# A minibinder on the strands and helices of the ATP synthase epsilon chain

The binder covered a stretch of β-strands on the ATP synthase epsilon chain from Burkholderiaceae and reached across to a helical region near the target's C-terminus. Much of this surface consisted of small or nonpolar side chains, with charged residues scattered among them.

Target sequence: MGQTLLNLTIATPLDMVVNHAAVRALRAEDESGAFGIRPGHAEFLTMLVPSVVRWVAPDGARRFCAVDGGVMTVMGGRVVAIACREAIAGDSLEWLEREVARVRAAQLDAERRVRVETVRLHAQAVRQMLRYLRGPLAPDGQDIPAAKERGQ

Starting sequence of the 66-residue binder: NRVERVVFQDPNGDIWVAEYRDDDGNRVTQVIFPNDEDPDTYIVQVITKIGDGVKVETYTEPVRRR

Modelled complex:
């Protein structure tokens, strides 16, 4: 039986749609195409496209979860985490693939509408991420030099 | 260096990812994206590897304040 299983979590901001599921093998898709993850896989981080994540449970059952894209990371050869905006678990691959097709079309349309705002969101996200990281790592009592006010 | 890896991965132009280790040495993946339910905030998901699993924390942060 051994410990040759992945531990899969798929989370949205609202909940963990898949919560620490045991997995024998997992398949997912990024811009380069479909790929597989098995226990012992190297450290890996990629951006998924809207797609159906597929895996095999320890009992051989096939499981499916449609995601609207998102970030996938593989850590320590066993831990797989997916962060996405929306996810739908289901038993029908065909039905989930149709839902994914709708998501892809909607995302392309939204990108056309908000392309001008993308540069601003990147800058804001970088500043917030750096602020968050610096907060936990910065000792108490440090001051920012006055010269830094340039970035109001 | 405070951040081990920053990944700017944006299939729609609006997702940001960083990797780092926390104070206990745990691998952390932080994902930031727009909040579809409140466009004035970002969603920040923090995924920390703990043993053979993960801890997931979710925050909202203001968009227009920074």

At the start, the binder's first three strands met target L45, M47, V71, M75 and R85. Its fourth and fifth strands lay over target T9, A11, P13, V79 and A81, while binder W16 and I32 rested against M129 in the target's helical region.

The structures and outcomes were all computed rather than measured, so every effect on binding is a prediction. Each variant was made by mutating the baseline, meaning the best binder up to that point.

## Strand 2 and its neighbours

In comparison to the baseline, the binder carrying Y20L showed a predicted loss of affinity. Neither the tyrosine nor the leucine at this strand 2 position made a lasting contact with the target, and the backbone of binder G13 actually gained a hydrogen bond to target H122. The contacts did not explain the loss, although the ring may have supported the binder's own fold. Y20 was kept.

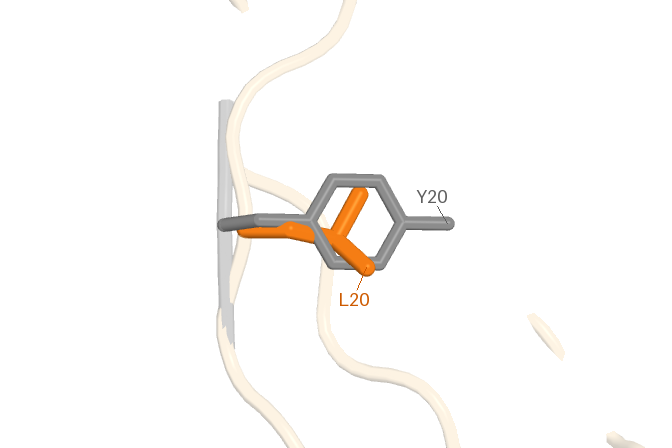
Y20L, with the old side chain gray and the new one orange; target residues, blue in the close-ups, are too distant to appear here. Here and below, any dashes link polar atoms that lie close in one sampled model; only those that persist from model to model count as bonds in the text.

The E19K/R27Q variant's predicted affinity for the target increased. On strand 2, the glutamate had rested against target L45; the lysine kept that contact and added a hydrogen bond to target T73. On strand 3, the glutamine lay against target M75, as the arginine had, and also formed a hydrogen bond to target E43. The binder shifted on the surface.

The new hydrogen bonds may have helped, as may the removal of a negative charge from the neighbourhood of target E43, but the gain could not be assigned to either mutation alone. Both were carried forward into the new baseline.

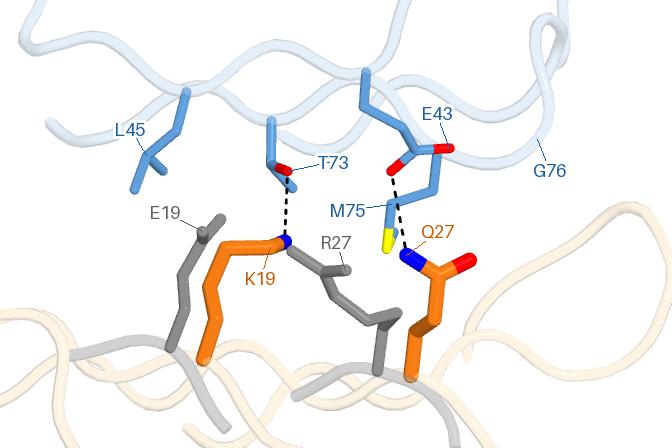
E19K and R27Q, with target E43, L45, T73, M75 and G76.

With K19L in place, the binder was predicted to roughly match the baseline. The pose moved, the hydrogen bond to target T73 disappeared, and the leucine only grazed target L45. This suggested that neither the lysine's charge nor its hydrogen bond was essential, and that the earlier gain owed more to losing the glutamate or to the change at position 27. K19 stayed.

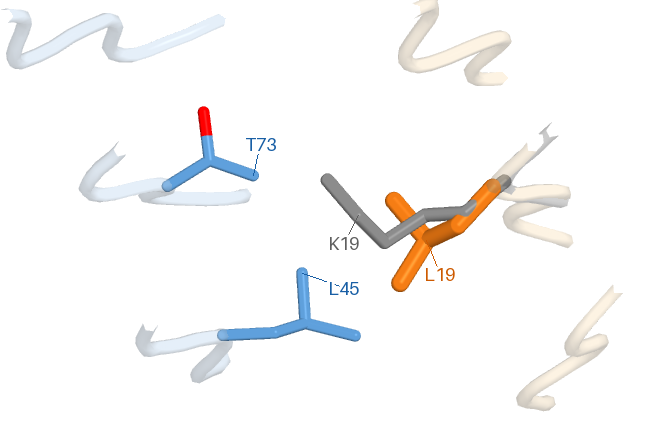
K19L beside target L45 and T73.

With Q27L and K49R applied, modelled binding was essentially maintained. In a shifted pose, the leucine still met target M75 but could not hydrogen-bond to target E43. On strand 4, the arginine covered target M75 and V79 just as the lysine had. All these side chains have aliphatic portions that can lie along a methionine, which may have been enough here, though opposing effects could also have cancelled. Neither mutation was retained.

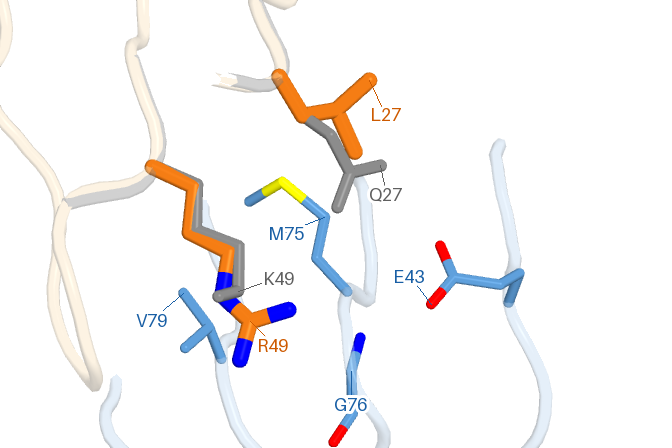
Q27L and K49R, with target E43, M75, G76 and V79.

Following V7L and K19Y, the target was expected to be bound less well than by the baseline. Binder V7, on strand 1, had no persistent partner in the baseline, whereas the leucine reached target L45. The tyrosine lay against target L45 and T73 without the lysine's hydrogen bond.

As the binder moved, its W16, Y42 and I47 picked up target H122, A125 and A83, respectively, but its V17 left target L45 and its Q27 lost the bond to target E43. Two larger side chains may have crowded the area around target L45. The pair was dropped.

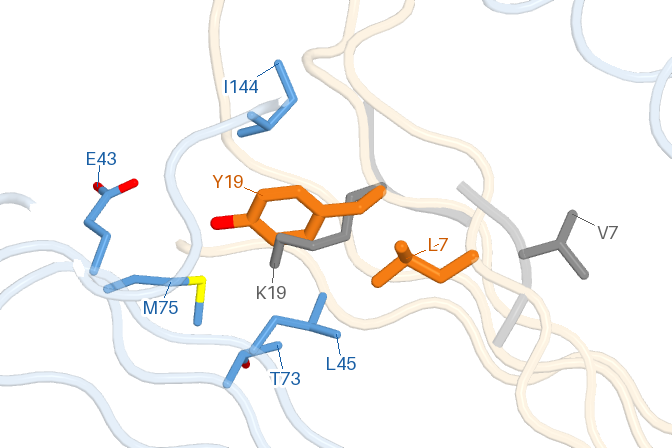
V7L and K19Y, with target E43, L45, T73, M75 and I144.

## Strands 3 and 4 near target P13 and R85

The P34N variant's predicted engagement with the target remained about steady. This strand 3 residue hydrogen-bonded to target R85 through its backbone, which probably explained why asparagine could stand in for proline. The pose adjusted so that binder F33 traded target P13 for A83 and C84, while binder Q45 settled against that proline. The baseline kept P34.

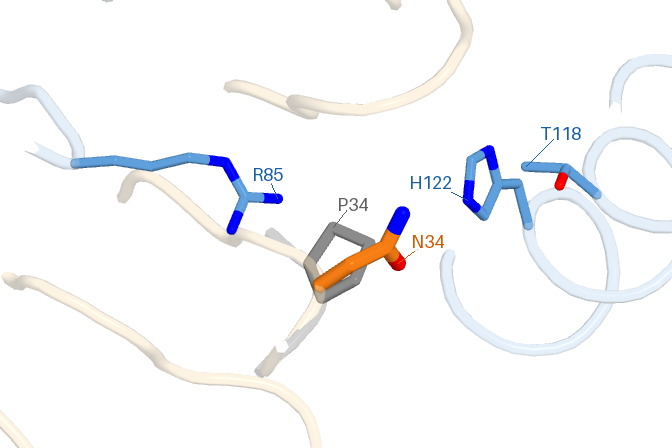
P34N, with target R85, T118 and H122.

Relative to the baseline, the binder carrying Q45K showed a loss of computed affinity. The glutamine, on strand 4, had hydrogen-bonded to the backbone of target T12. The lysine preserved that bond and added packing against target A11 and T12. Elsewhere, binder W16 gained target L130, but binder T58 lost target P13 and binder R66 approached the similarly charged target R131.

A plausible cost was the partial burial of a charge among target A11, P13 and A83, none of which could neutralize it. The mutation was discarded.

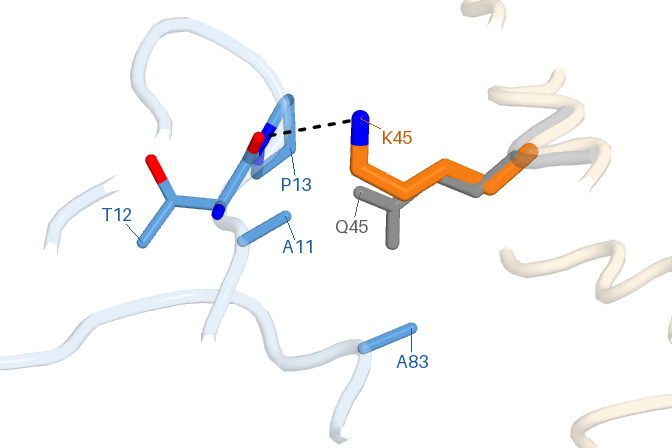
Q45K among target A11, T12, P13 and A83.

The F33Y/Q45V variant's predicted affinity decreased sharply. Binder F33, on strand 3, had lain against target P13 and R85, but the tyrosine sat at target M47 and V71, with the whole binder in a different pose. The valine touched target A83 and could not make the glutamine's bond to the target T12 backbone.

The added hydroxyl may have been hard to accommodate at the ring's original site, or valine may have been too short to replace the glutamine. Their effects could not be separated, and neither mutation was kept.

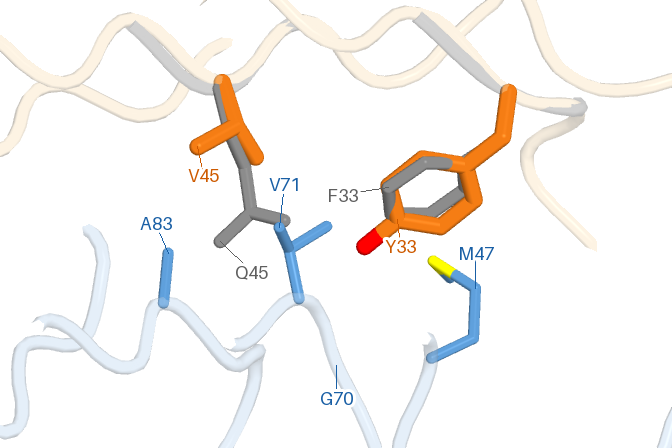
F33Y and Q45V, with target M47, G70, V71 and A83.

## The binder loop beside target M47

With D10Y in place, the binder performed about as well as the baseline in the predictions. The aspartate, in the loop between strands 1 and 2, had only brushed target M47. The tyrosine made fuller contact with it, and in the shifted pose binder D52 met target R78. Aromatic rings generally suit methionine, but this extra packing brought no clear benefit, so D10 remained.

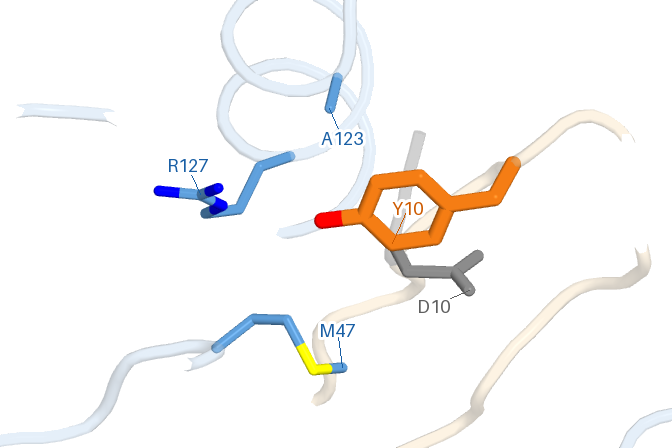
D10Y, with target M47, A123 and R127.

With Q9Y applied, predicted binding was largely unchanged. The glutamine in the same loop had made glancing contact with target M47, and the tyrosine found no stable partner. The binder repositioned, bringing its V7 onto target L45 and its D14 backbone into a hydrogen bond with target H122. Position 9 seemed to contribute little with either side chain, and the baseline stood.

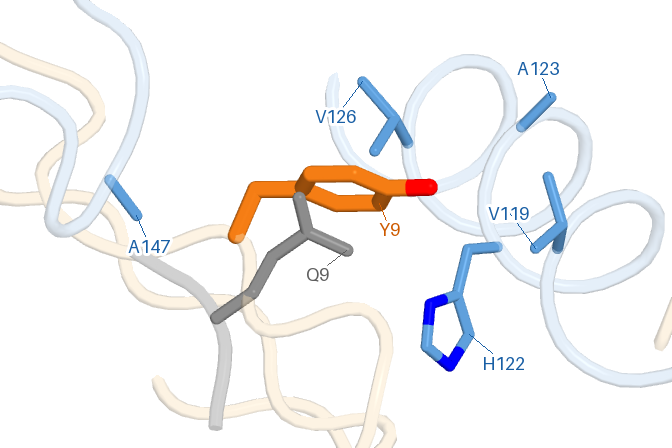
Q9Y, with target V119, H122, A123, V126 and A147.

## Strand 4 over target T12, P13 and A83

Following Q45I, the target was predicted to be bound better than by the baseline. The hydrogen bond to the target T12 backbone was gone, and the isoleucine nestled against target T12, P13 and A83. With the accompanying shift, binder I15 reached target G69 and binder F33 reached target C84.

This largely nonpolar patch apparently rewarded a fitting hydrocarbon side chain more than a hydrogen bond. That reading agreed with lysine, which had kept the bond and still fared worse. Valine had reached only target A83, although the accompanying F33Y and altered pose prevented a clean comparison. Q45I joined E19K and R27Q in the baseline.

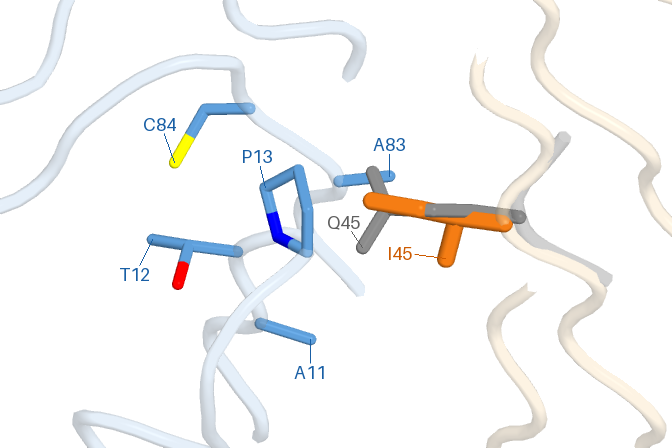
Q45I among target A11, T12, P13, A83 and C84.

## The binder's first and fifth strands and nearby loops

The N1H/Y59R variant's modelled engagement with the target weakened. Neither the binder's N-terminal residue nor position 59, on strand 5, held a consistent target contact before or after mutation. The pose nevertheless moved: binder F8 lost target V71, and binder D10 lost both its packing against target M47 and its salt bridge to target R85. The effect was presumably indirect and could have come from either mutation. Both were left behind.

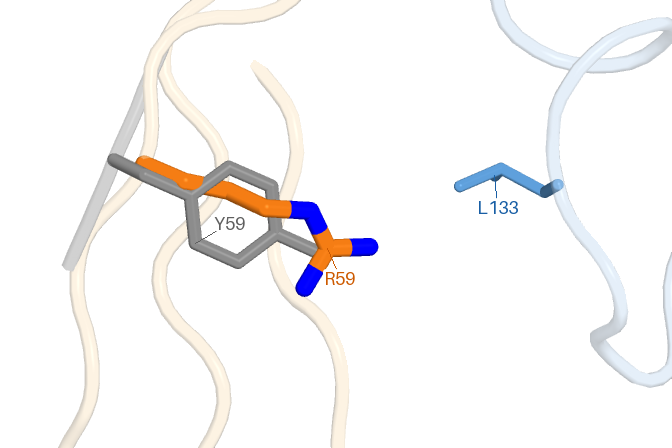
Y59R, with target L133.

Compared with the baseline, the binder carrying F8M and N12R showed no clear change in predicted affinity. On strand 1, the phenylalanine had covered target T46, M47 and V71, while the methionine covered target L45, T46 and M47. In the adjoining loop, the asparagine had only skimmed target D68, R85 and Q107. The arginine formed a salt bridge with target D68 and a hydrogen bond to its backbone, but also pressed against the positive target R85.

Binder Y42 gained target M129 and binder I15 lost target G69 as the pose adjusted. Methionine may have been an adequate nonpolar substitute, with attraction and repulsion balancing at the arginine. The baseline was unchanged.

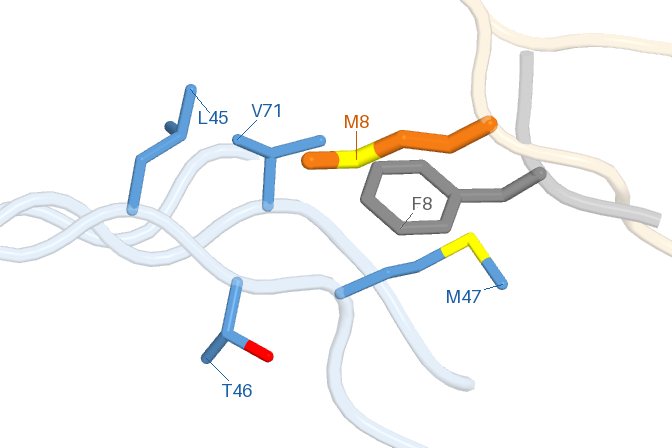
F8M, with target L45, T46, M47 and V71.

The T58V variant's computed affinity decreased. Threonine and valine have almost the same shape, and both rested on target P13 from strand 5. The differences lay farther away in a shifted pose: binder D10 lost target M47 and the salt bridge to target R85, and binder P11 left target Q107, although binder Y42 gained target M129. The local contact did not account for the result; perhaps the hydroxyl helped set the strand's position. T58 was retained.

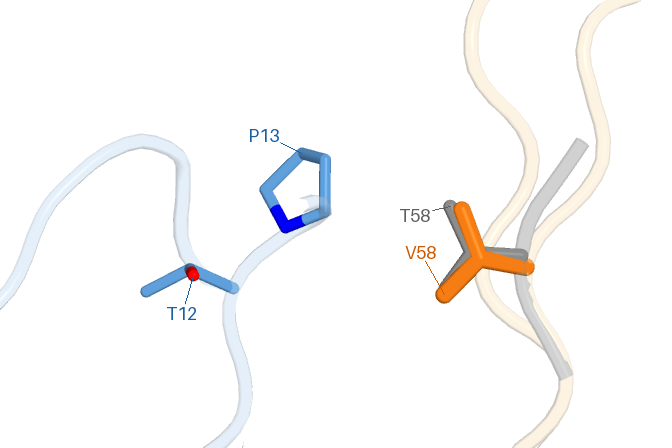
T58V beside target T12 and P13.

## Across the target's strands, from M75 to R85

With K19R and K49E in place, the binder was predicted to underperform the baseline. At position 19, the lysine's hydrogen bond to target T73 gave way to a salt bridge with target E43 and packing against target L45. The glutamate at position 49 still lay on target M75 and V79.

The binder shifted, however, and lost both the bond from its Q27 to target E43 and the salt bridge from its D36 to target R85. The arginine may have competed with binder Q27, or an acid may have suited position 49 less well than the longer lysine or arginine. Neither mutation went forward.

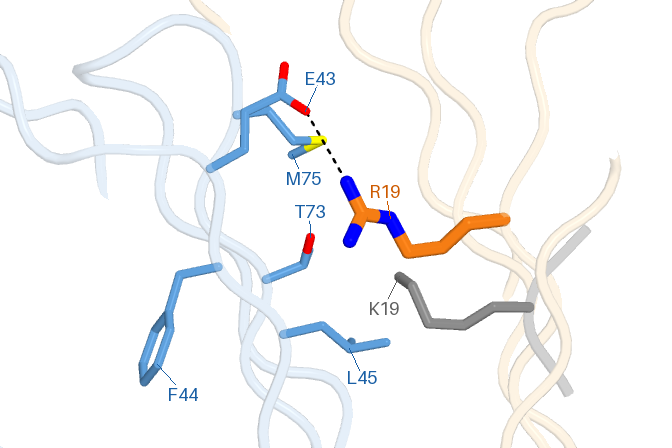
K19R, with target E43, F44, L45, T73 and M75.

With F8L and F33T applied, predicted binding was greatly reduced. In the baseline, binder F8 had covered target T46, M47 and V71, and binder F33 had lain along target C84 and R85. The variant could not be placed reliably on the target, so its contacts were unknown. Replacing both rings with smaller side chains probably removed packing that seated the binder, though the share of each was unresolved. Both phenylalanines stayed.

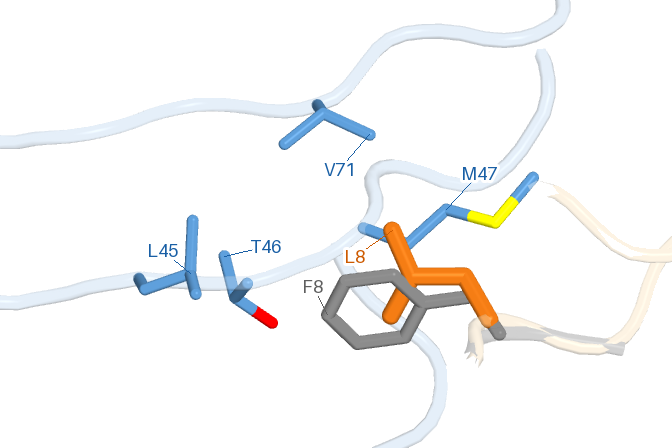
F8L, overlaid on the earlier design's pose, with target L45, T46, M47 and V71.

## The rim of the interface and the contact at target A81

The D23E variant's engagement with the target was predicted to hold about steady. The pose shifted, but neither acid at this binder loop position made sustained contact with the target. An extra methylene with the same charge would be expected to matter little in such a place, and D23 was kept.

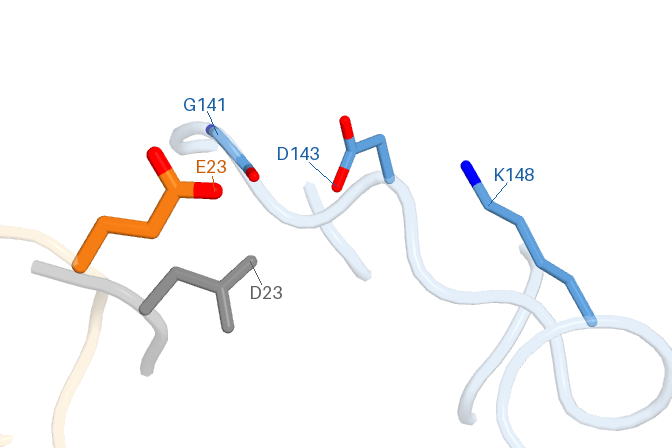
D23E, with target G141, D143 and K148.

Against the baseline, the binder carrying I47T and Y59F showed a predicted loss of affinity. On strand 4, threonine touched target A81 as isoleucine had, while position 59 remained without a regular target partner. Binder I15 slipped off target G69 as the pose moved.

A smaller, polar residue may have been a poorer match for the alanine's methyl group. However, both variants that replaced binder Y59 had fared worse, so an indirect role for that tyrosine was also possible. The pair was not adopted.

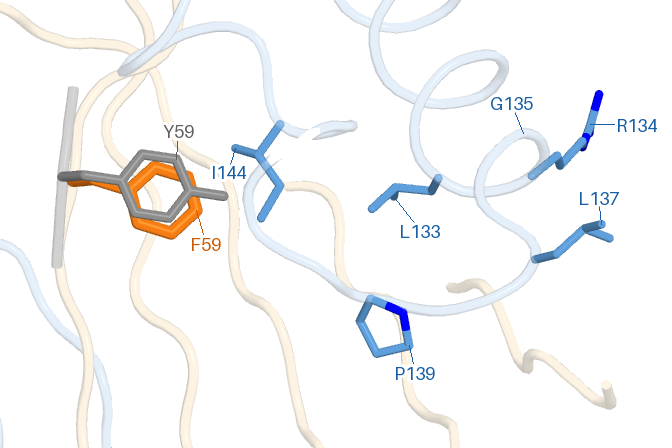
Y59F, with target L133, R134, G135, L137, P139 and I144.

The R64F variant's modelled affinity was roughly maintained. The arginine, in the binder's C-terminal tail, had no settled contact, whereas the phenylalanine leaned on target Q128. In the adjusted pose, binder Y42 gained target M129 and binder I15 lost target G69. Packing a probably mobile tail against a polar side chain seemed to offer little, and R64 remained.

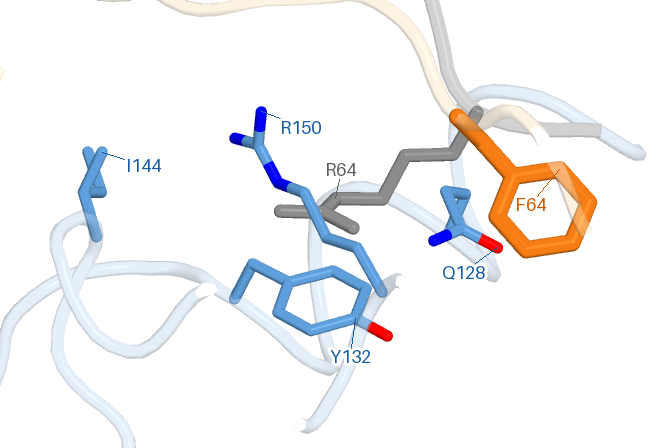
R64F, with target Q128, Y132, I144 and R150.

## The whole interface

The best design carried E19K, R27Q and Q45I. It was predicted to bind far better than the starting design, and its interface was modelled with confidence.

Final binder sequence: NRVERVVFQDPNGDIWVAKYRDDDGNQVTQVIFPNDEDPDTYIVIVITKIGDGVKVETYTEPVRRR

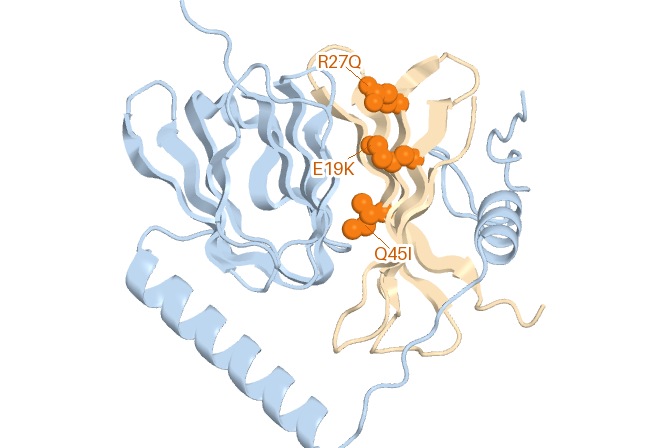
The final complex, with the target pale blue, the binder pale orange and the side chains changed by E19K, R27Q and Q45I as orange spheres.

The predictions favored a broad nonpolar face over the target's strands. The clearest preference was at binder position 45, where isoleucine against target T12, P13 and A83 did better than glutamine, and lysine did worse. Around it, binder F8, I15, V17 and V31 covered the target's L45, M47 and V71 patch, binder F33 lay along target C84 and R85, and binder I47 met target A81. Binder W16 and I32, which were never mutated, contacted the helix at target M129.

Near target E43, T73 and M75, the predictions favored binder K19 and Q27 together over the starting glutamate and arginine. Leucine was tolerated at 19, and also at 27 alongside arginine at 49, so those hydrogen bonds appeared optional. Threonine was preferred to valine at binder position 58. Binder D10 and D36 formed salt bridges with target R85, and several variants predicted to be weaker had lost one of them.

The predictions argued against lysine at binder position 45, against shrinking F8 and F33 together, and against combining F33Y with Q45V. More tentatively, because the mutations came in pairs, they disfavored tyrosine or arginine at 19, an acid at 49 and a small polar residue at 47. Adding aromatic rings to the binder's loops brought no clear gain, while its Y20, and possibly Y59, were best left in place despite having no lasting contact with the target.